The target, a DUF2188 domain-containing protein from candidate-phyla bacteria: MIPKQVWVSPNEDGWKVKSAGADRATAIVETKAEAVELAREIAMNKKAELIVQNSDGEIGWRNSYGSDTFPPRG

The starting binder, a 117-residue nanobody: QVQLQESGGGLVQPGGSLRLSCAASGSTFEINFVGWYRQAPGKQREPVAISLKSGSTNYAEPVKGRFTISRDNAQNKVYLQMNSLKPEDTAVYYCWLLLGNETELSWGQGTQVTVSS

This is the structural model for those sequences.
Amino acid sequence: MIPKQVWVSPNEDGWKVKSAGADRATAIVETKAEAVELAREIAMNKKAELIVQNSDGEIGWRNSYGSDTFPPRG
Amino acid sequence: QVQLQESGGGLVQPGGSLRLSCAASGSTFEINFVGWYRQAPGKQREPVAISLKSGSTNYAEPVKGRFTISRDNAQNKVYLQMNSLKPEDTAVYYCWLLLGNETELSWGQGTQVTVSS
């Protein structure tokens, strides 16, 4: 199965939520916190990994909502 | 899948108001998240407003106090009330939403808003 990922990335005018490989399904929201809330719901529904970038573009943190990690390994 | 249909755009003078609508047809799921973004010619898309699963709302700084997002979950409709419009609000406005149990966003085709004297 192709790994499922949902990304929260900084954007010039806010924060972007994007499923990997789904360019047309991009949401743009004002704050990181809002983007994370939306992305978490999508990732839970997809049983995907949530990947959250910092404002500088580096990965800040990540969580898996798949079946193989509870709680997330750190 | 669910299709979104936007309406309510048009030409308005500065200081005027418009109300955008976004209708999701055929859905049996509740709307969990909904938002609006806009894109002016030659510019990147930017956020406008979001309504979170909790019902809390937030707005981009340029529109705070002027725009209000709302929804009618019984009819699967979303609205954006735009007051005190300014020329810099000129853009194509797009709605998007996430229905319950959906794994992909639904989005609309966009509606043009032009604020010009």

The site spans a helical face of the target, from Glu34 to Lys46, and the neighbouring strands and loops. It offers a hydrophobic patch (Ala27, Ile28, Val29, Leu38, Ile42) beside an acidic ridge (Glu34, Glu37, Glu41).

All structures and binding outcomes here are computer predictions rather than measurements. Numbering runs sequentially along each chain, not by an antibody scheme. Each step changes binder residues in the current lead, the best design so far.

## Step 1: Positions 33, 52, 59 and 101

Problem: Binder Phe33 rests on target Glu37, Leu38 and Glu41, and Leu52 on target Glu34. Tyr59 and Asn101 graze target Glu30 and Asn45, respectively. Does Phe33Asp/Leu52Phe/Tyr59Arg/Asn101Tyr improve predicted binding?

Solution: No, it makes it far worse, and no reliable pose emerges. Putting aspartate against the acidic ridge is a plausible cause, though any of the four changes could contribute.

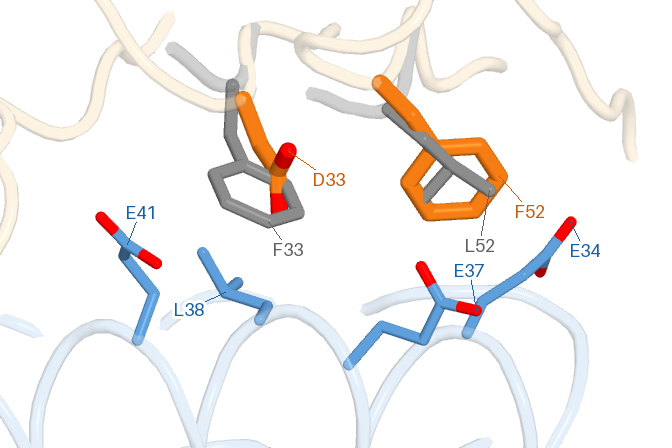
Phe33Asp and Leu52Phe laid onto the lead's pose, with old side chains gray, new ones orange, and target Glu34, Glu37, Leu38 and Glu41 blue. Only one of the repeated predictions is pictured each time, with dashes for its possible hydrogen bonds; only those that persist from model to model count as bonds in the text.

## Step 2: Positions 33 and 50

Problem: Binder Phe33 lies on the target helix, and Ile50 touches target Val29 and Glu34. Is Phe33Tyr/Ile50Leu likely to strengthen binding?

Solution: No, it is predicted to weaken it greatly, leaving the binder's placement uncertain. An added hydroxyl and a shifted methyl branch are modest changes, which suggests that at least one position is sensitive to shape.

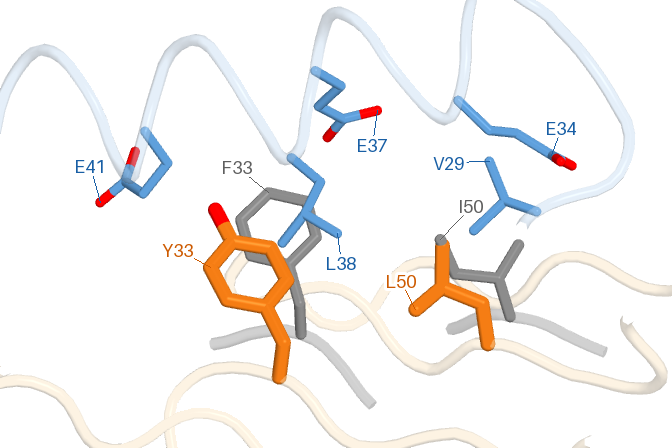
Phe33Tyr and Ile50Leu with target Val29, Glu34, Glu37, Leu38 and Glu41.

## Step 3: Positions 52 and 96

Problem: Binder Leu52 meets target Glu34, while Trp96 covers target Ala27 and Leu38. Is the Leu52His/Trp96Ile variant expected to bind worse?

Solution: Yes, far worse, with no dependable complex to inspect. Isoleucine may be too small to replace tryptophan on the hydrophobic patch, although the histidine could also matter.

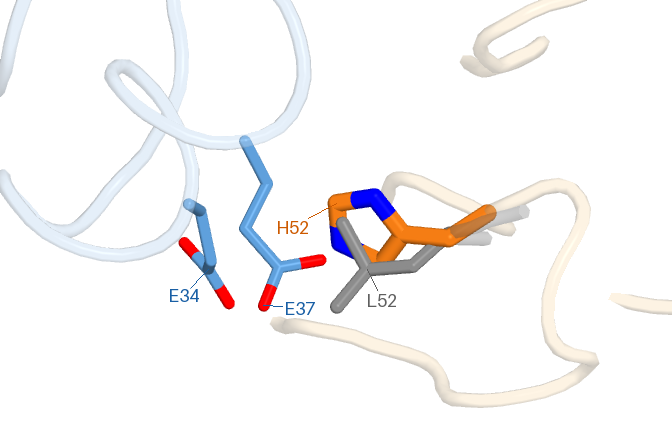
Leu52His laid onto the lead's pose, with target Glu34 and Glu37.

## Step 4: Positions 101 and 102

Problem: Binder Asn101 brushes target Asn45, to which binder Glu102 makes a backbone hydrogen bond. Does Asn101Tyr/Glu102Leu improve predicted binding?

Solution: No, it's roughly neutral, and the changes are not kept. Both contacts persist, and binder Leu105 now also reaches target Leu38. A backbone bond can survive a side-chain swap, which may explain the tolerance.

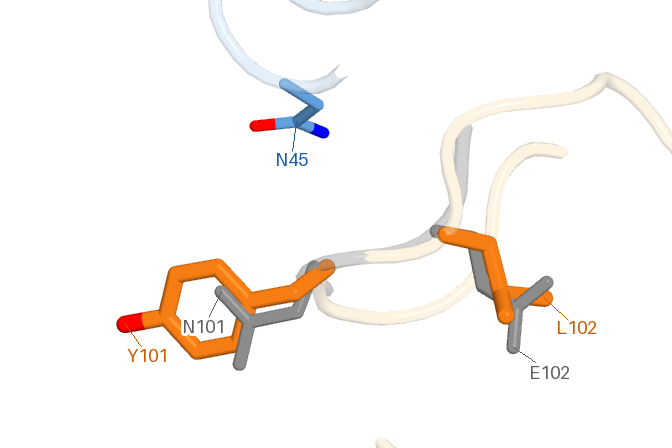
Asn101Tyr and Glu102Leu with target Asn45.

## Step 5: Positions 52 and 98

Problem: Binder Leu52 sits against target Glu34, and Leu98 against target Glu41 and Ile42. Is Leu52Asn/Leu98Val likely to strengthen binding?

Solution: No, predicted binding falls sharply, and the pose is unreliable. One leucine becomes polar and the other shorter, so both changes may take nonpolar surface away from the target helix.

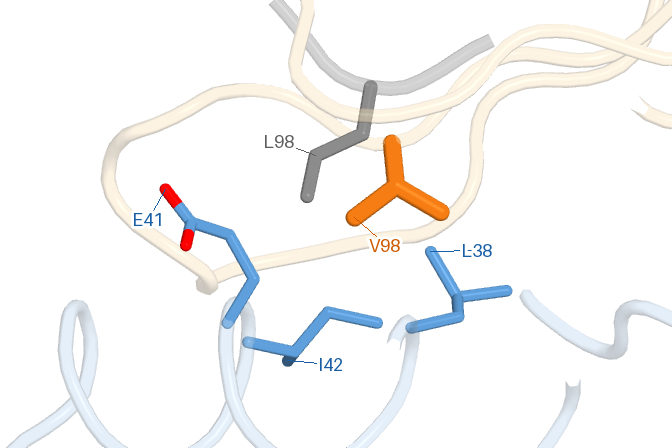
Leu98Val laid onto the lead's pose, with target Leu38, Glu41 and Ile42.

## Step 6: Positions 33, 50, 53 and 104

Problem: Binder Phe33 and Ile50 both touch the target helix, Lys53 forms a salt bridge with target Glu41, and Glu104 skims target Lys46. Is the Phe33Arg/Ile50His/Lys53His/Glu104Tyr variant predicted to bind worse?

Solution: Yes, much worse, and it cannot be placed with confidence. Histidine is mostly uncharged at neutral pH, so the salt bridge probably suffers, while two hydrophobic side chains are lost as well.

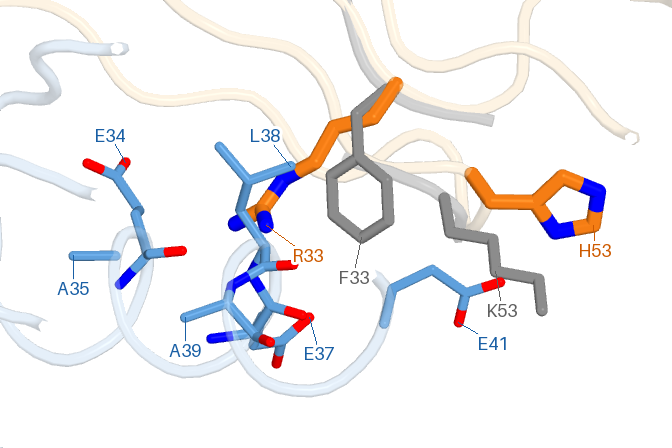
Phe33Arg and Lys53His laid onto the lead's pose, with target residues including Glu34, Glu37, Leu38 and Glu41.

## Step 7: Positions 33 and 98

Problem: Binder Phe33 and Leu98 together cover target Glu37, Leu38, Glu41 and Ile42. Does Phe33Leu/Leu98Phe improve predicted binding?

Solution: No, it makes it far worse, without a trustworthy pose. The swap preserves overall composition, so the helix seems to need the right shape at each spot as well as hydrophobicity.

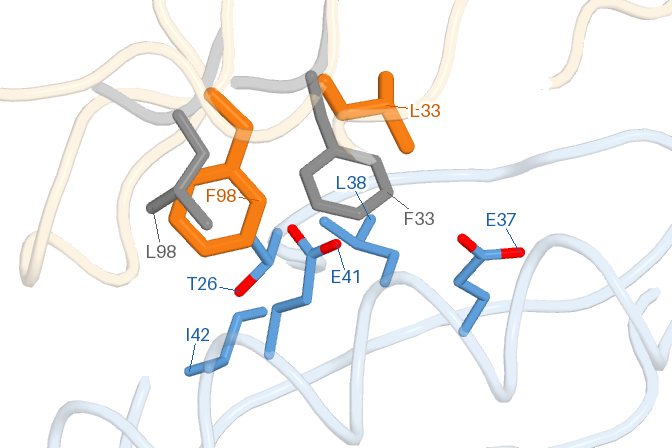
Phe33Leu and Leu98Phe with target Thr26, Glu37, Leu38, Glu41 and Ile42.

## Step 8: Positions 53, 58, 98 and 105

Problem: Binder Lys53 pairs with target Glu41, and Asn58 hydrogen-bonds to target Glu34. Leu98 touches target Glu41 and Ile42, and Leu105 touches target Thr26 and Ala27. Is Lys53Arg/Asn58Ser/Leu98Arg/Leu105Tyr likely to strengthen binding?

Solution: No, modelled binding is far weaker, and the arrangement is uncertain. Arginine beside the hydrophobic patch could be costly, and serine may be too short to keep the hydrogen bond.

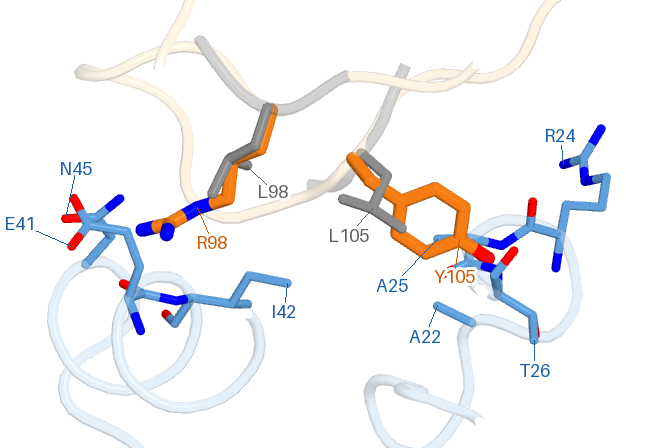
Leu98Arg and Leu105Tyr laid onto the lead's pose, with target residues including Thr26, Glu41 and Ile42.

## Step 9: Positions 32 and 102

Problem: Binder Asn32 hydrogen-bonds to target Glu41, and Glu102 has its backbone bond to target Asn45. Is the Asn32Thr/Glu102Ala variant expected to bind worse?

Solution: No, better, and it becomes the current lead. Thr32 makes no lasting target contact, while Ala102 keeps the backbone bond. The contacts don't explain the gain, and removing the same negative charge in step 4 brought no clear benefit.

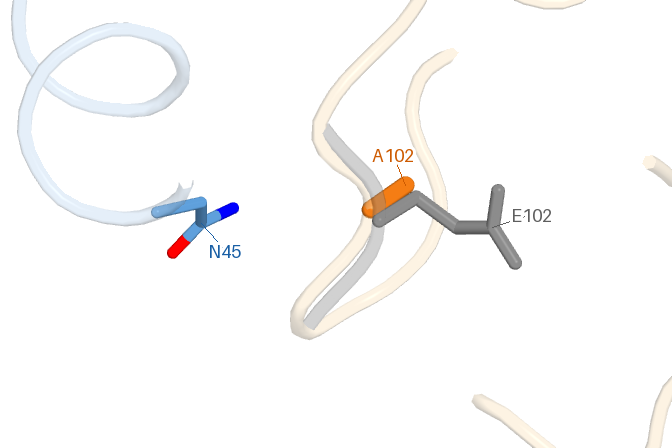
Glu102Ala with target Asn45.

## Step 10: Positions 34, 100, 101 and 103

Problem: Binder Val34 and Gly100 have no consistent target contact, Asn101 grazes target Asn45, and Thr103 rests on target Asn45 and Lys46. Does Val34Ala/Gly100Ala/Asn101Arg/Thr103Asp improve predicted binding?

Solution: Yes, and all four changes carry forward. Asp103 adds a backbone hydrogen bond to target Lys46, while the other three gain no contacts. In the binder's framework, Tyr37 now meets target Ile28, Gln44 meets target Glu12, and Arg45 makes a backbone hydrogen bond to target Asn11. The binder may be seated better, but no single change can take the credit.

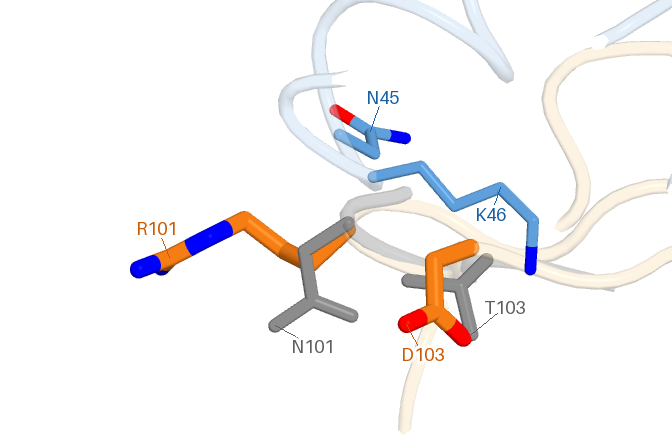
Thr103Asp and Asn101Arg with target Asn45 and Lys46.

## Step 11: Positions 59 and 105

Problem: In the current lead, Leu105 nestles among target Thr26, Ala27, Leu38 and Ile42, while Tyr59 just reaches target Glu30. Is Tyr59Ala/Leu105Arg likely to strengthen binding?

Solution: No, it is predicted to weaken it severely, and no convincing pose remains. Placing arginine's charge in largely nonpolar surroundings is the likelier culprit.

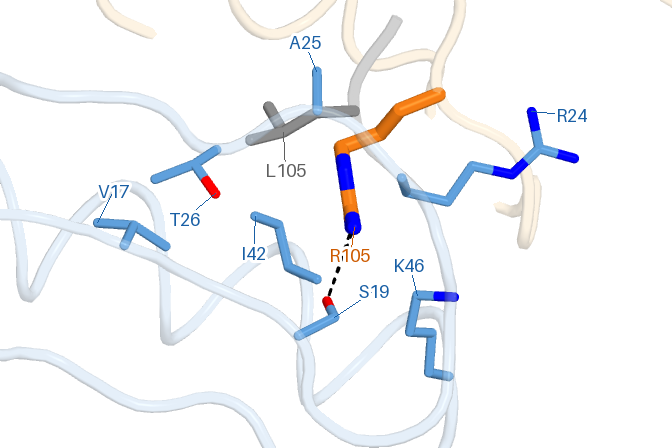
Leu105Arg with target residues including Val17, Arg24, Thr26, Ile42 and Lys46.

## Step 12: Positions 98 and 105

Problem: Binder Leu98 contacts target Leu38, Glu41 and Ile42, and binder Leu105 bridges the target's strand and helix. Is the Leu98Ile/Leu105Ala variant predicted to bind worse?

Solution: Yes, far worse. Ile98 loses target Glu41, and Ala105 retains only target Thr26. The thinner packing probably outweighs any relief from binder Arg45 no longer sitting near the like charge of target Lys16.

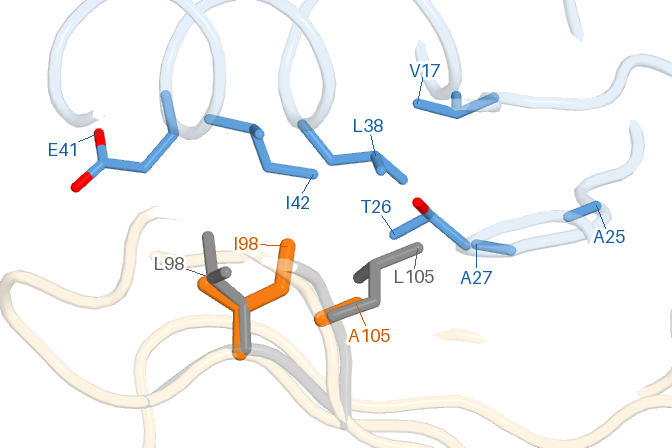
Leu98Ile and Leu105Ala with target residues including Thr26, Ala27, Leu38, Glu41 and Ile42.

## Step 13: Positions 101 and 105

Problem: Binder Arg101 brushes target Asn45, and Leu105 touches target Thr26, Ala27, Leu38 and Ile42. Does Arg101Met/Leu105Phe improve predicted binding?

Solution: No, it makes it much worse. Phe105 keeps those neighbours and adds target Val17, so the contacts don't account for the drop. The ring may crowd the site, or losing the arginine's charge may matter.

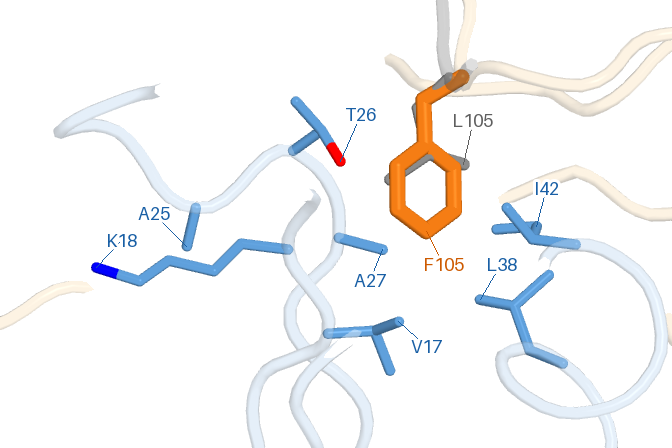
Leu105Phe with target residues including Val17, Thr26, Ala27, Leu38 and Ile42.

## Step 14: Positions 52 and 103

Problem: Binder Leu52 touches target Glu34. Asp103 lies against target Asn45 and Lys46, with a backbone bond to the latter. Is Leu52Phe/Asp103Asn likely to strengthen binding?

Solution: No, computed binding is far weaker. Phe52 adds target Glu37, but Asn103 loses the bond and its contact with target Asn45. Binder Pro47 and Ile50 also part from target Glu30 and Glu34, respectively, suggesting that the binder has been nudged out of position.

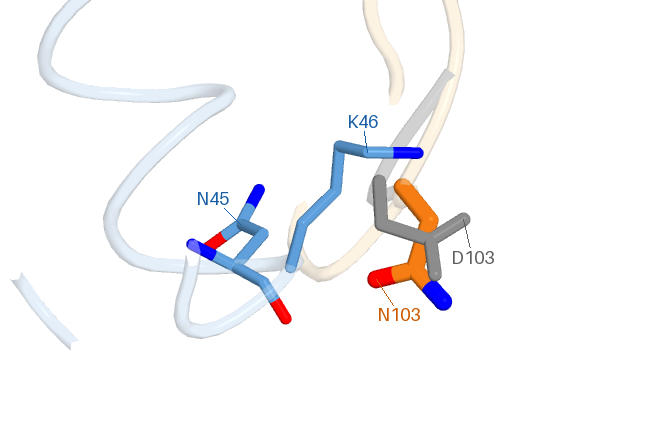
Asp103Asn with target Asn45 and Lys46.

## Step 15: Positions 50 and 98

Problem: Binder Ile50 meets target Val29 and Glu34, while Leu98 meets target Leu38, Glu41 and Ile42. Is the Ile50Leu/Leu98Tyr variant expected to bind worse?

Solution: Yes, far worse, with no credible placement. Tyrosine may be too bulky against the helix, though Ile50Leu also featured in the decline at step 2.

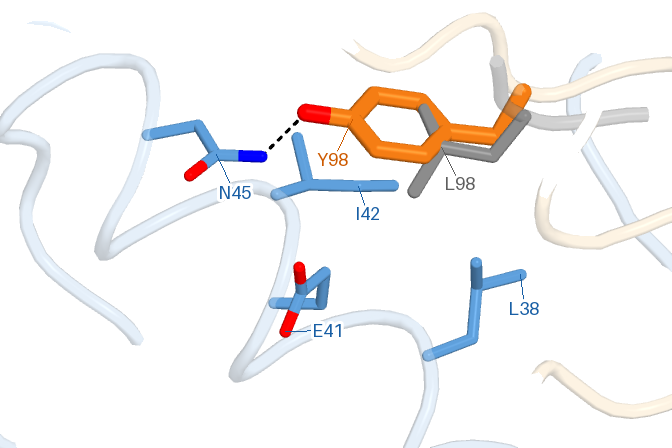
Leu98Tyr with target Leu38, Glu41, Ile42 and Asn45.

## Step 16: Positions 50 and 103

Problem: Binder Ile50 rests on target Val29 and Glu34, and Asp103 on target Asn45 and Lys46, with its backbone bond. Does Ile50Thr/Asp103Thr improve predicted binding?

Solution: Yes, and this variant becomes the current lead. Thr50 only grazes its old neighbours, and the restored Thr103 keeps its packing but loses the bond, so the contacts leave the gain unexplained. Threonine shares isoleucine's beta branching, which may suit position 50 better than leucine or histidine.

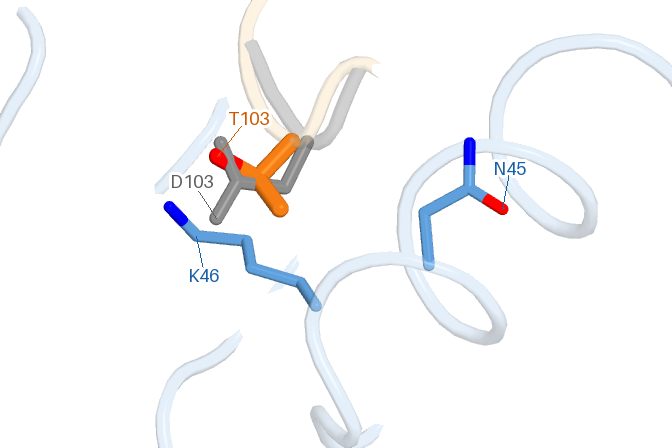
Asp103Thr with target Asn45 and Lys46.

## What this target wants

The best design comes from step 16 and differs from the start by Asn32Thr/Val34Ala/Ile50Thr/Gly100Ala/Asn101Arg/Glu102Ala. It is predicted to bind far better than the starting nanobody, with moderate confidence in the modelled interface.

Its sequence: QVQLQESGGGLVQPGGSLRLSCAASGSTFEITFAGWYRQAPGKQREPVATSLKSGSTNYAEPVKGRFTISRDNAQNKVYLQMNSLKPEDTAVYYCWLLLARATELSWGQGTQVTVSS

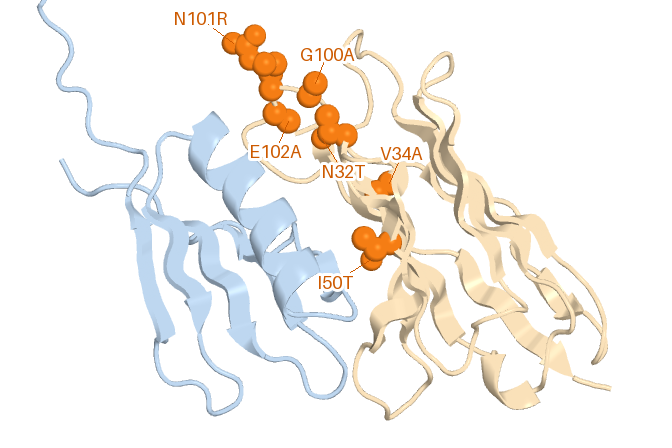
The whole final complex, with the target pale blue, the binder pale orange, and side chains that differ from the start as orange spheres.

The predictions favor keeping the binder's hydrophobic core contacts: aromatic Phe33 and Trp96, with leucines at 52, 98 and 105, covering the target's helix and adjoining strand. Along the acidic ridge, the favored designs retain positively charged Lys53 for target Glu41 and hydrogen-bonding Asn58 for target Glu34. Binder framework residues, including Tyr37, Arg45, Pro47 and Trp107, extend the interface over the strand and loops.

Predicted gains come from the edges, with smaller side chains at binder positions 34, 50 and 102, Thr32, Ala100 and Arg101, although none is tested alone. Position 102 keeps its backbone bond with every side chain tried, and both threonine and aspartate at 103 appear in improved designs.

The predictions argue against adding charge to the core or reshaping it. Every variant that alters binder position 33, 52, 96, 98 or 105 fares far worse, always as part of a combination, and extra contacts are no guarantee of better predicted binding.